A minibinder against the phosphatase KdsC

A leucine flanked by glutamate and lysine stands out on one strand of the target, 3-deoxy-D-manno-octulosonate 8-phosphate phosphatase (KdsC). An 89-residue minibinder was modelled against this site. All structures and outcomes described here were computed, and none was measured in an experiment.

Target sequence: MIKLILLDVDGTLTDGGIYRGNDGIELKKFNVKDGYAIVYAQKIGINFGIITGRKSELVKIRAEELKMKYIYQGISEKTLVLKEIIKITSLKKEEIAYMGDDLNDLNIMKEVGLKGAPKDAAREIKETADFISSKKGGYGAVREFIEFIIKKENKWEEFLKNVK

Starting binder: GEEEREEKRERFLKSLRSELKSMGLSDEEIEQVLKALDKMFDSDLKPIPDIVPAALPKAKYDKKKNVVEIELPDDGGEPIGIILIKLKR

Here is the predicted structure of the unmutated complex.
């Protein structure tokens, strides 16, 4: 039973990001339906976290807004964070899911119990994934992964009772 | 066509400008937001749907964090995206 869903940010919760370099303004676009699924899945006992190689105050704000329990940014080796999370939570690898989109996600995906990829993930990521979303990153891929997990574990009716 | 999309984009940005002003943003801060959205719209695709006025943006301003949050609607006025913009001060 999945108790924790860990997510990459750029290319998973976002479409890879609209980058604004020269004037210093940071802009990020997130998907509303992903956020809804994250908030309501927590009501049935699924916790959430992010692990990203970049640092962004906007990512922190969004993750806190969605009540994510684990917020790790500026991470060069995601498997080390996973080991720390397992140590803190005593969760088994089989209780942890991960969704990522690019090559820096390969190593952590090998170390979790359930692996998801957005439609537009790198080929190597999709080859490793247990679930490939019909949606692109930033366009509902995360929500589709959450729904897949909930349905696979026969919790869909419980989820529906909490989404009002 | 393209003229209709530009009119919807202009209507969207005009409504957003008015909303941001009512929240107390300065003209300079508003221009930061509008320029960021213009560059986003120009660089990738047409994120503003073909829609009636009911699909205008809704915005929030977090003054403590100096962040603007903008809900992007679909054609039916349902929110599909949230844009966060960190303003410079």
């Amino acid at each position: 039973m999945i108790k924790l869903i860990l997510l990459d940010v750029d290319g998973t919760l976002t479409d890879g990001g609209i980058y604004r370099g020269n004037d210093g303004i940071e802009l990020k676009k997130f998907n509303v339906k992903d956020g809804y699924a994250i908030v309501y899945a927590q009501k049935i006992g699924i916790n959430f976290g992010i692990i990203t190689g970049r640092k962004s105050e906007l990512v922190k704000i969004r993750a806190e807004e969605l009540k994510m329990k684990y917020i790790y940014q500026g991470i060069s080796e995601k498997t080390l964070v996973l080991k720390e999370i397992i140590k803190i939570t005593s969760l088994k690898k089989e209780e942890i899911a991960y969704m990522g989109d690019d090559l820096n996600d390969l190593n952590i995906m090998k170390e979790v119990g359930l692996k998801g990829a957005p439609k537009d993930a790198a080929r190597e990521i999709k080859e490793t994934a247990d679930f490939i979303s019909s949606k692109k990153g930033g366009y509902g891929a995360v929500r589709e992964f959450i729904e897949f997990i909930i349905k696979k574990e026969n919790k869909w009716e419980e989820f529906l009772k909490n989404v009002k | 066509g393209e003229e209709e999309r530009e009119e919807k984009r202009e209507r969207f940005l005009k409504s957003l400008r008015s909303e941001l002003k009512s929240m107390g943003l300065s003209d300079e801060e508003i221009e930061q937001v509008l320029k960021a959205l213009d560059k986003m719209f120009d660089s990738d695709l047409k994120p503003i749907p073909d829609i009636v006025p009911a699909a205008l943006p809704k915005a929030k301003y977090d003054k403590k964090k100096n962040v603007v949050e903008i809900e992007l609607p679909d054609d039916g006025g349902e929110p599909i995206g949230i844009i966060l913009i960190k303003l410079k001060r």

The binder's third strand paired with the target's backbone from Glu26 to Val32, and its Ile83 and Ile85 covered that leucine, Leu27. The binder's second helix lay alongside. Each step changed the best design so far, called the parent.

1. Pro47→Glu/Ile80→Val/Gly81→Asn was predicted to stabilize the complex and became the parent. In the third strand, Gly81 had only grazed the target, whereas Asn81 lay against target Lys29 and hydrogen-bonded to the backbone of Phe30. Val80 kept the backbone bond to target Val32, and position 47, in the second helix, had no steady contact either way. The asparagine plausibly reinforced the strand pairing, although its effect was not isolated.

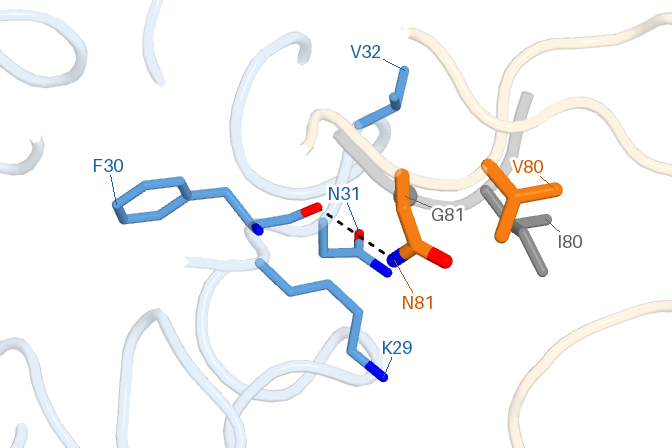
Ile80→Val and Gly81→Asn beside target Lys29, Phe30, Asn31 and Val32, with old side chains gray, new ones orange and target residues blue. Throughout, dashed lines are the polar contacts of just the one model drawn; the description keeps to bonds found in a majority of the models.

2. Glu69→Gln/Leu84→Ile/Ile85→Ser came out behind in the prediction and was dropped. In the second strand, Gln69 replaced a like-charge approach to target Glu65 with a hydrogen bond. Position 84, however, gave up its backbone bond to target Lys28 and its packing against Phe30, Leu58, Ile61 and Arg62, meeting Leu27 instead. Ser85 now paired with target Glu26, and binder Pro79 with target Val32, suggesting that the strand had slipped out of register.

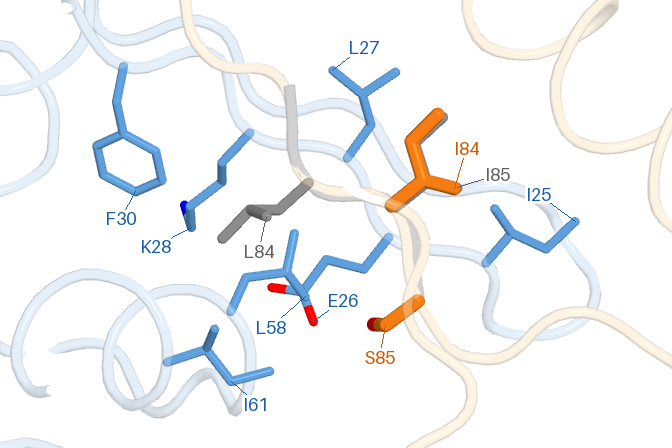
Leu84→Ile and Ile85→Ser near target Glu26, Leu27, Lys28, Phe30 and Leu58.

3. Gln32→Leu/Glu47→Asp/Pro79→Lys gave a poorer predicted binder, and the parent stood. On the second helix, Leu32 added target Asp23 to the existing Ile25 contact. Asp47 gained a salt bridge to target Lys29 and a hydrogen bond to Tyr139, but approached the like-charged Asp15. Lys79, in the loop before the third strand, lost the proline's packing against target Val32. These costs could not be separated.

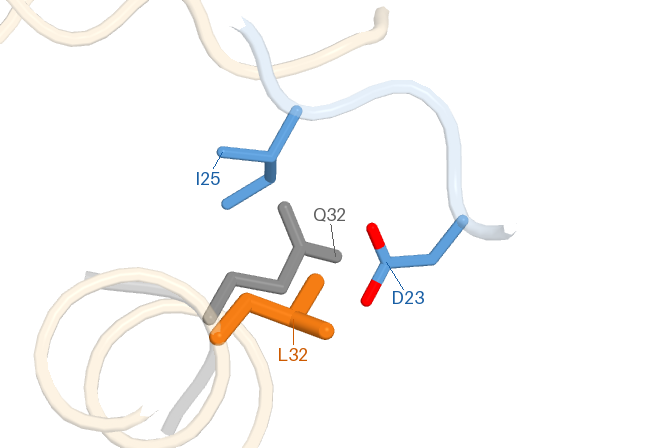
Gln32→Leu with target Asp23 and Ile25.

4. Pro49→Asp was predicted to be harmless but brought no gain, and was not kept. Neither residue at this loop position touched the target steadily. A salt bridge appeared between binder Glu47 and target Lys136 without evident benefit.

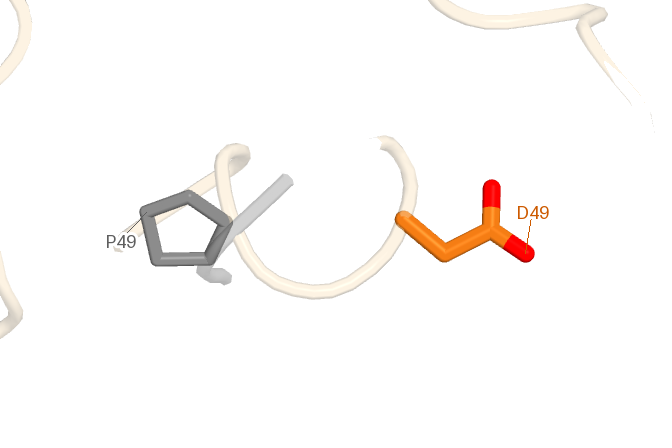
Pro49→Asp, with the old binder laid onto the new pose and no target residue near enough to draw.

5. Ile82→Phe was predicted to destabilize the complex and was discarded. This third-strand position kept its backbone bond to target Phe30, but the side chain left Val32 for Phe30, Arg62 and Glu65. Neighbouring binder Asn81 lost its hydrogen bond, so the larger ring may have been accommodated at the expense of the strand's fit.

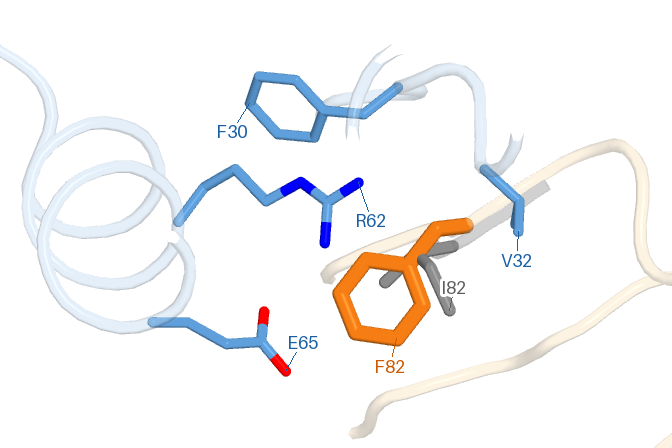
Ile82→Phe among target Phe30, Val32, Arg62 and Glu65.

6. Lys88→Glu left the prediction about level, so the parent was retained. Near the binder's C terminus, the lysine had rested against target Asp23, which the glutamate scarcely reached. Tolerance of a charge reversal suggested that this contact contributed little.

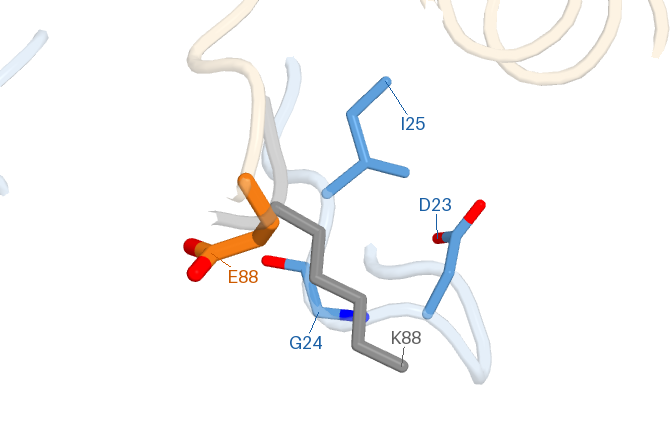
Lys88→Glu near target Asp23, Gly24 and Ile25.

7. With Ile82→Leu/Leu84→Val/Lys86→Arg, the design was predicted to bind worse and was set aside. Leu82 exchanged target Val32 for Arg62, the shorter Val84 no longer reached target Ile61 or Arg62, and Arg86 lost both the backbone bond to target Glu26 and the salt bridge to Glu57. Binder Lys65 and Val67 also lost contact with the target helix. Three conservative changes together thus appeared to loosen the third strand and its surroundings.

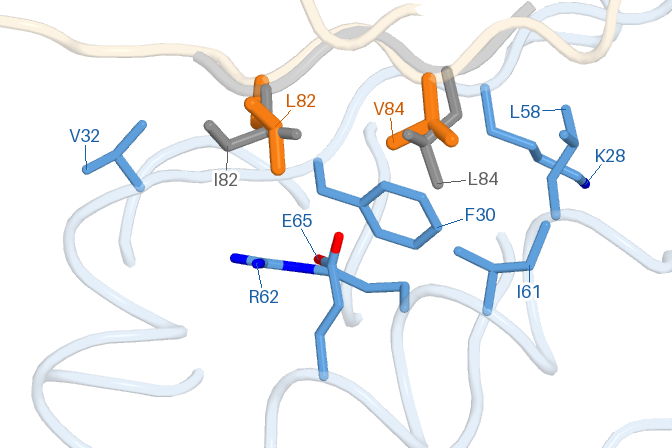
Leu84→Val and Ile82→Leu with target Phe30, Val32, Leu58, Ile61 and Arg62.

8. Ser43→Arg came out ahead in the prediction and was carried forward. The serine, on the second helix, had made no lasting contact. Arginine reached across to lie against target Tyr19 and hydrogen-bond to the backbone of Ile18, while binder Asp44 gained a hydrogen bond to the same tyrosine. A long side chain tipped with hydrogen-bond donors probably suited this loop, which offered both an aromatic ring and backbone carbonyls.

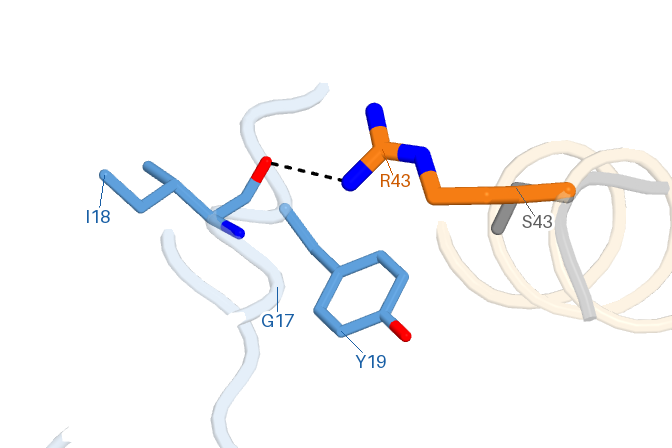
Ser43→Arg beside target Gly17, Ile18 and Tyr19.

9. Met40→Ala was predicted to be harmful, and methionine stayed. From the second helix, Met40 had spanned target Tyr19 and Leu27, whereas alanine reached only the tyrosine. The truncation probably left a gap in the nonpolar packing between helix and target.

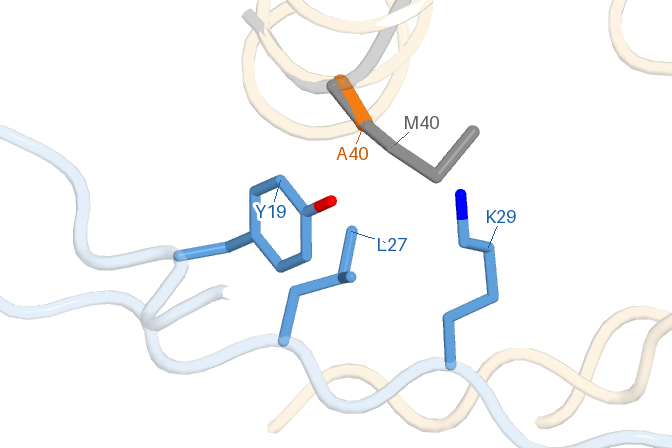
Met40→Ala with target Tyr19, Leu27 and Lys29.

10. Gln32→Gly/Asp44→Ala/Glu69→Gly fell behind the parent in the prediction and was not adopted. Gly32 all but lost target Ile25, and Ala44 gave up the salt bridge to target Lys29 and the hydrogen bond to Tyr19. Relief of like-charge approaches to target Asp15 and Glu65 evidently did not compensate, though this step alone could not assign the loss to one change.

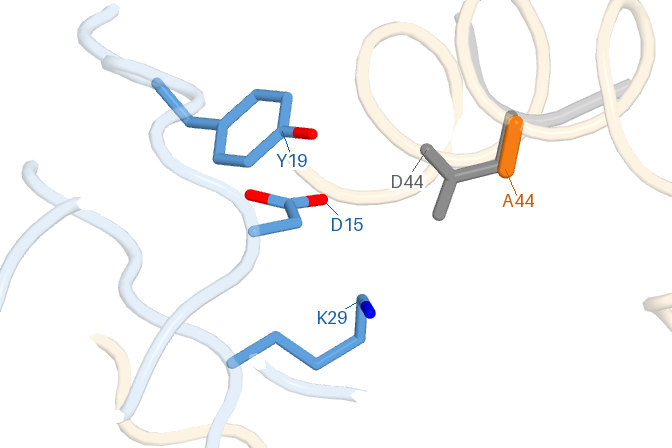
Asp44→Ala near target Asp15, Tyr19 and Lys29.

11. Lys39→Ala/Glu69→Ala/Val80→Ile was predicted to bind about as well as the parent, which remained in place. Lys39, on the second helix, had only brushed the target, and position 80 bonded to target Val32 through its backbone with either side chain. Ala69 removed the negative charge near target Glu65, and binder Ile82 shifted from target Val32 and Arg62 to Phe30. These effects were either small or cancelled out.

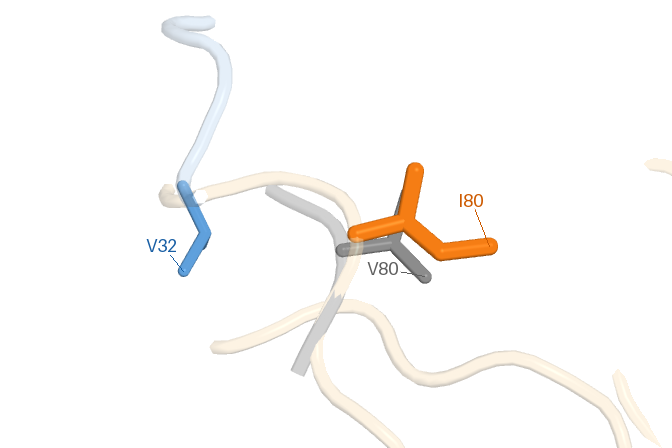
Val80→Ile beside target Val32.

12. Pro79→Tyr made a far poorer predicted binder and was rejected. Like lysine before it, tyrosine failed to reproduce the proline's packing against target Val32. Farther along the binder, Asn81 lost its hydrogen bond and Leu84 its contact with target Arg62, although binder Glu78 gained a salt bridge to target Lys33. Proline's rigid ring may have both supplied a nonpolar contact and shaped the entry into the strand.

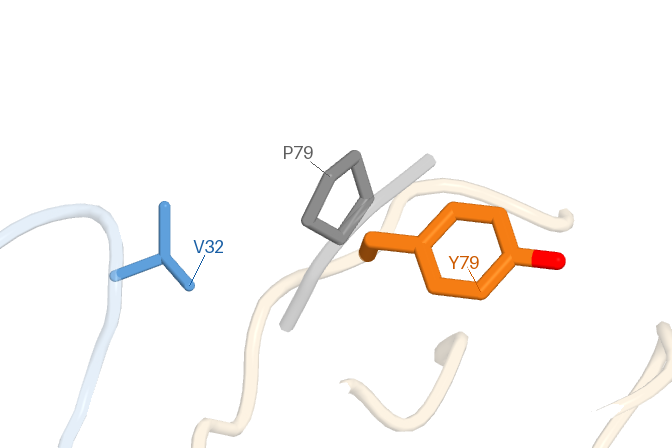
Pro79→Tyr beside target Val32.

13. Asp44→Ala, now alone, was predicted to destabilize the complex, so aspartate was kept. The links to target Lys29 and Tyr19 disappeared again, as did the packing of binder Lys86 against target Glu57. The carboxylate's polar contacts apparently outweighed its closeness to target Asp15, which could explain at least part of step 10.

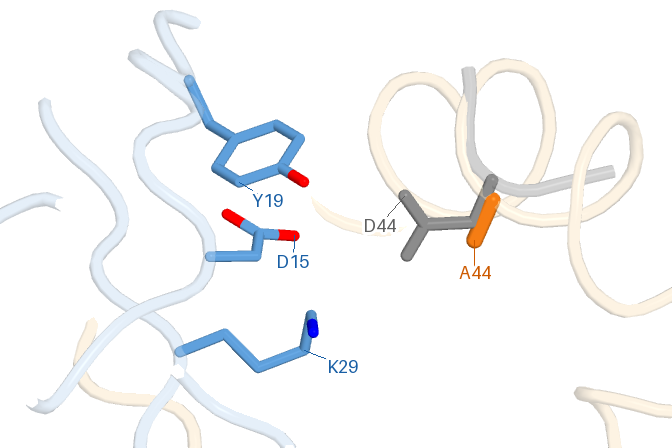
Asp44→Ala with target Asp15, Tyr19 and Lys29.

14. Ile83→Thr was predicted to be severely harmful and went no further. Threonine still touched target Leu27, but binder Asn81 lost its hydrogen bond, and binder Ile82 and Leu84 both parted from target Arg62. A smaller, more polar side chain in the middle of the strand may have seated it less firmly, although the contacts only partly explained so large a loss.

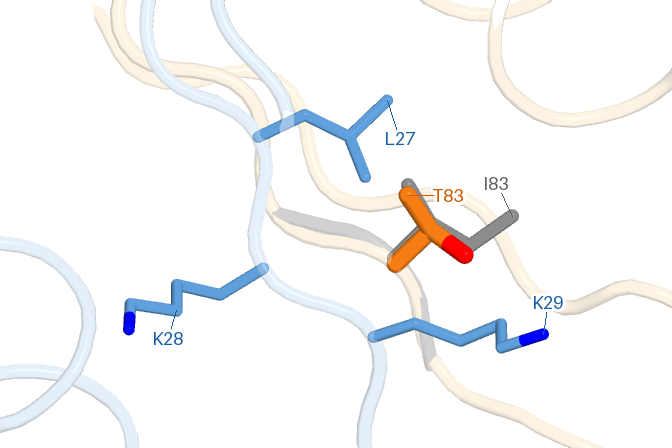
Ile83→Thr against target Leu27, Lys28 and Lys29.

15. Gln32→Gly/Ala36→Leu/Gly76→Asn yielded a better predicted binder and was adopted. On the second helix, Ala36 had hardly reached target Ile25 and Leu27, whereas leucine settled against both and against Tyr19, Arg20 and Glu26. Binder Leu37, Lys39 and Met40 gained contacts too, although Asp44 lost its hydrogen bond to target Tyr19. Gly32 largely released target Ile25, and loop position 76 still had no steady contact. Fuller nonpolar packing by Leu36 was the likeliest cause, but it was not tested alone.

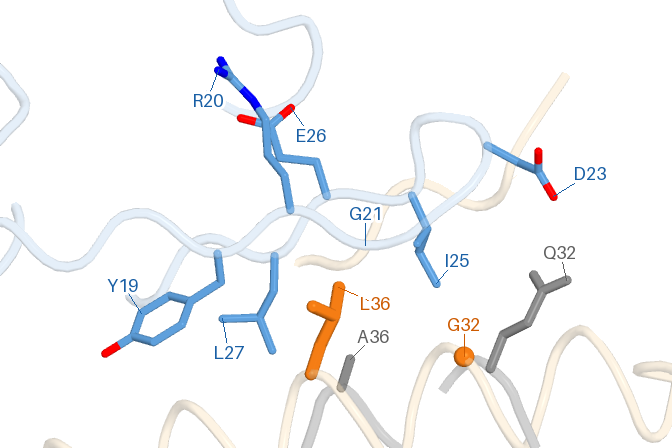
Ala36→Leu and Gln32→Gly with target Tyr19, Arg20, Ile25, Glu26 and Leu27.

The design from step 15 was the best overall, carrying the changes of steps 1, 8 and 15. It was predicted to bind far better than the starting binder, and its interface was modelled with confidence. In that model, Arg43 still lay against target Tyr19, but now formed a backbone hydrogen bond and a salt bridge with target Asp15.

Final binder: GEEEREEKRERFLKSLRSELKSMGLSDEEIEGVLKLLDKMFDRDLKEIPDIVPAALPKAKYDKKKNVVEIELPDDNGEPVNIILIKLKR

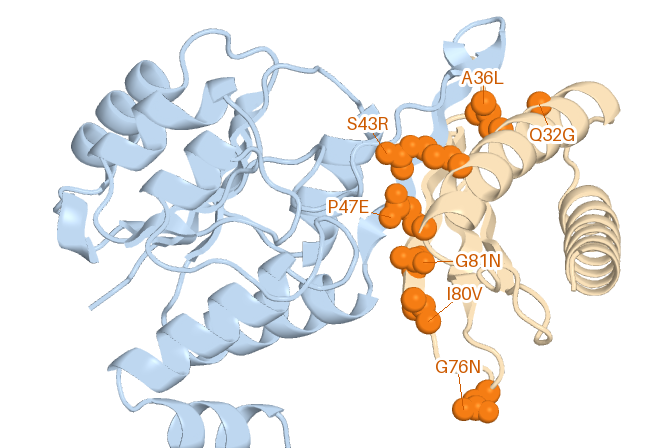
The whole final complex, with the target pale blue, the binder pale orange and side chains that differ from the start shown as orange spheres.

Against this target, the predictions favored a binder strand paired in register with target Glu26 to Val32. On the binder, that meant proline at 79, isoleucine at 82 and 83 and, on evidence from combined changes, asparagine at 81, leucine at 84 and lysine at 86. They also favored a helix that covered target Tyr19 and Leu27 with sizeable nonpolar side chains, Met40 and probably Leu36. Beside these, binder Arg43 reached the target loop and binder Asp44 paired with target Lys29. Binder positions 49 and 88 tolerated an acidic residue, and no design that removed the charge at 69 came out ahead. The predictions disfavored aromatic bulk at binder positions 79 and 82, truncation at 40 and 44, a small polar residue at 83, and combinations that shifted or loosened the paired strand.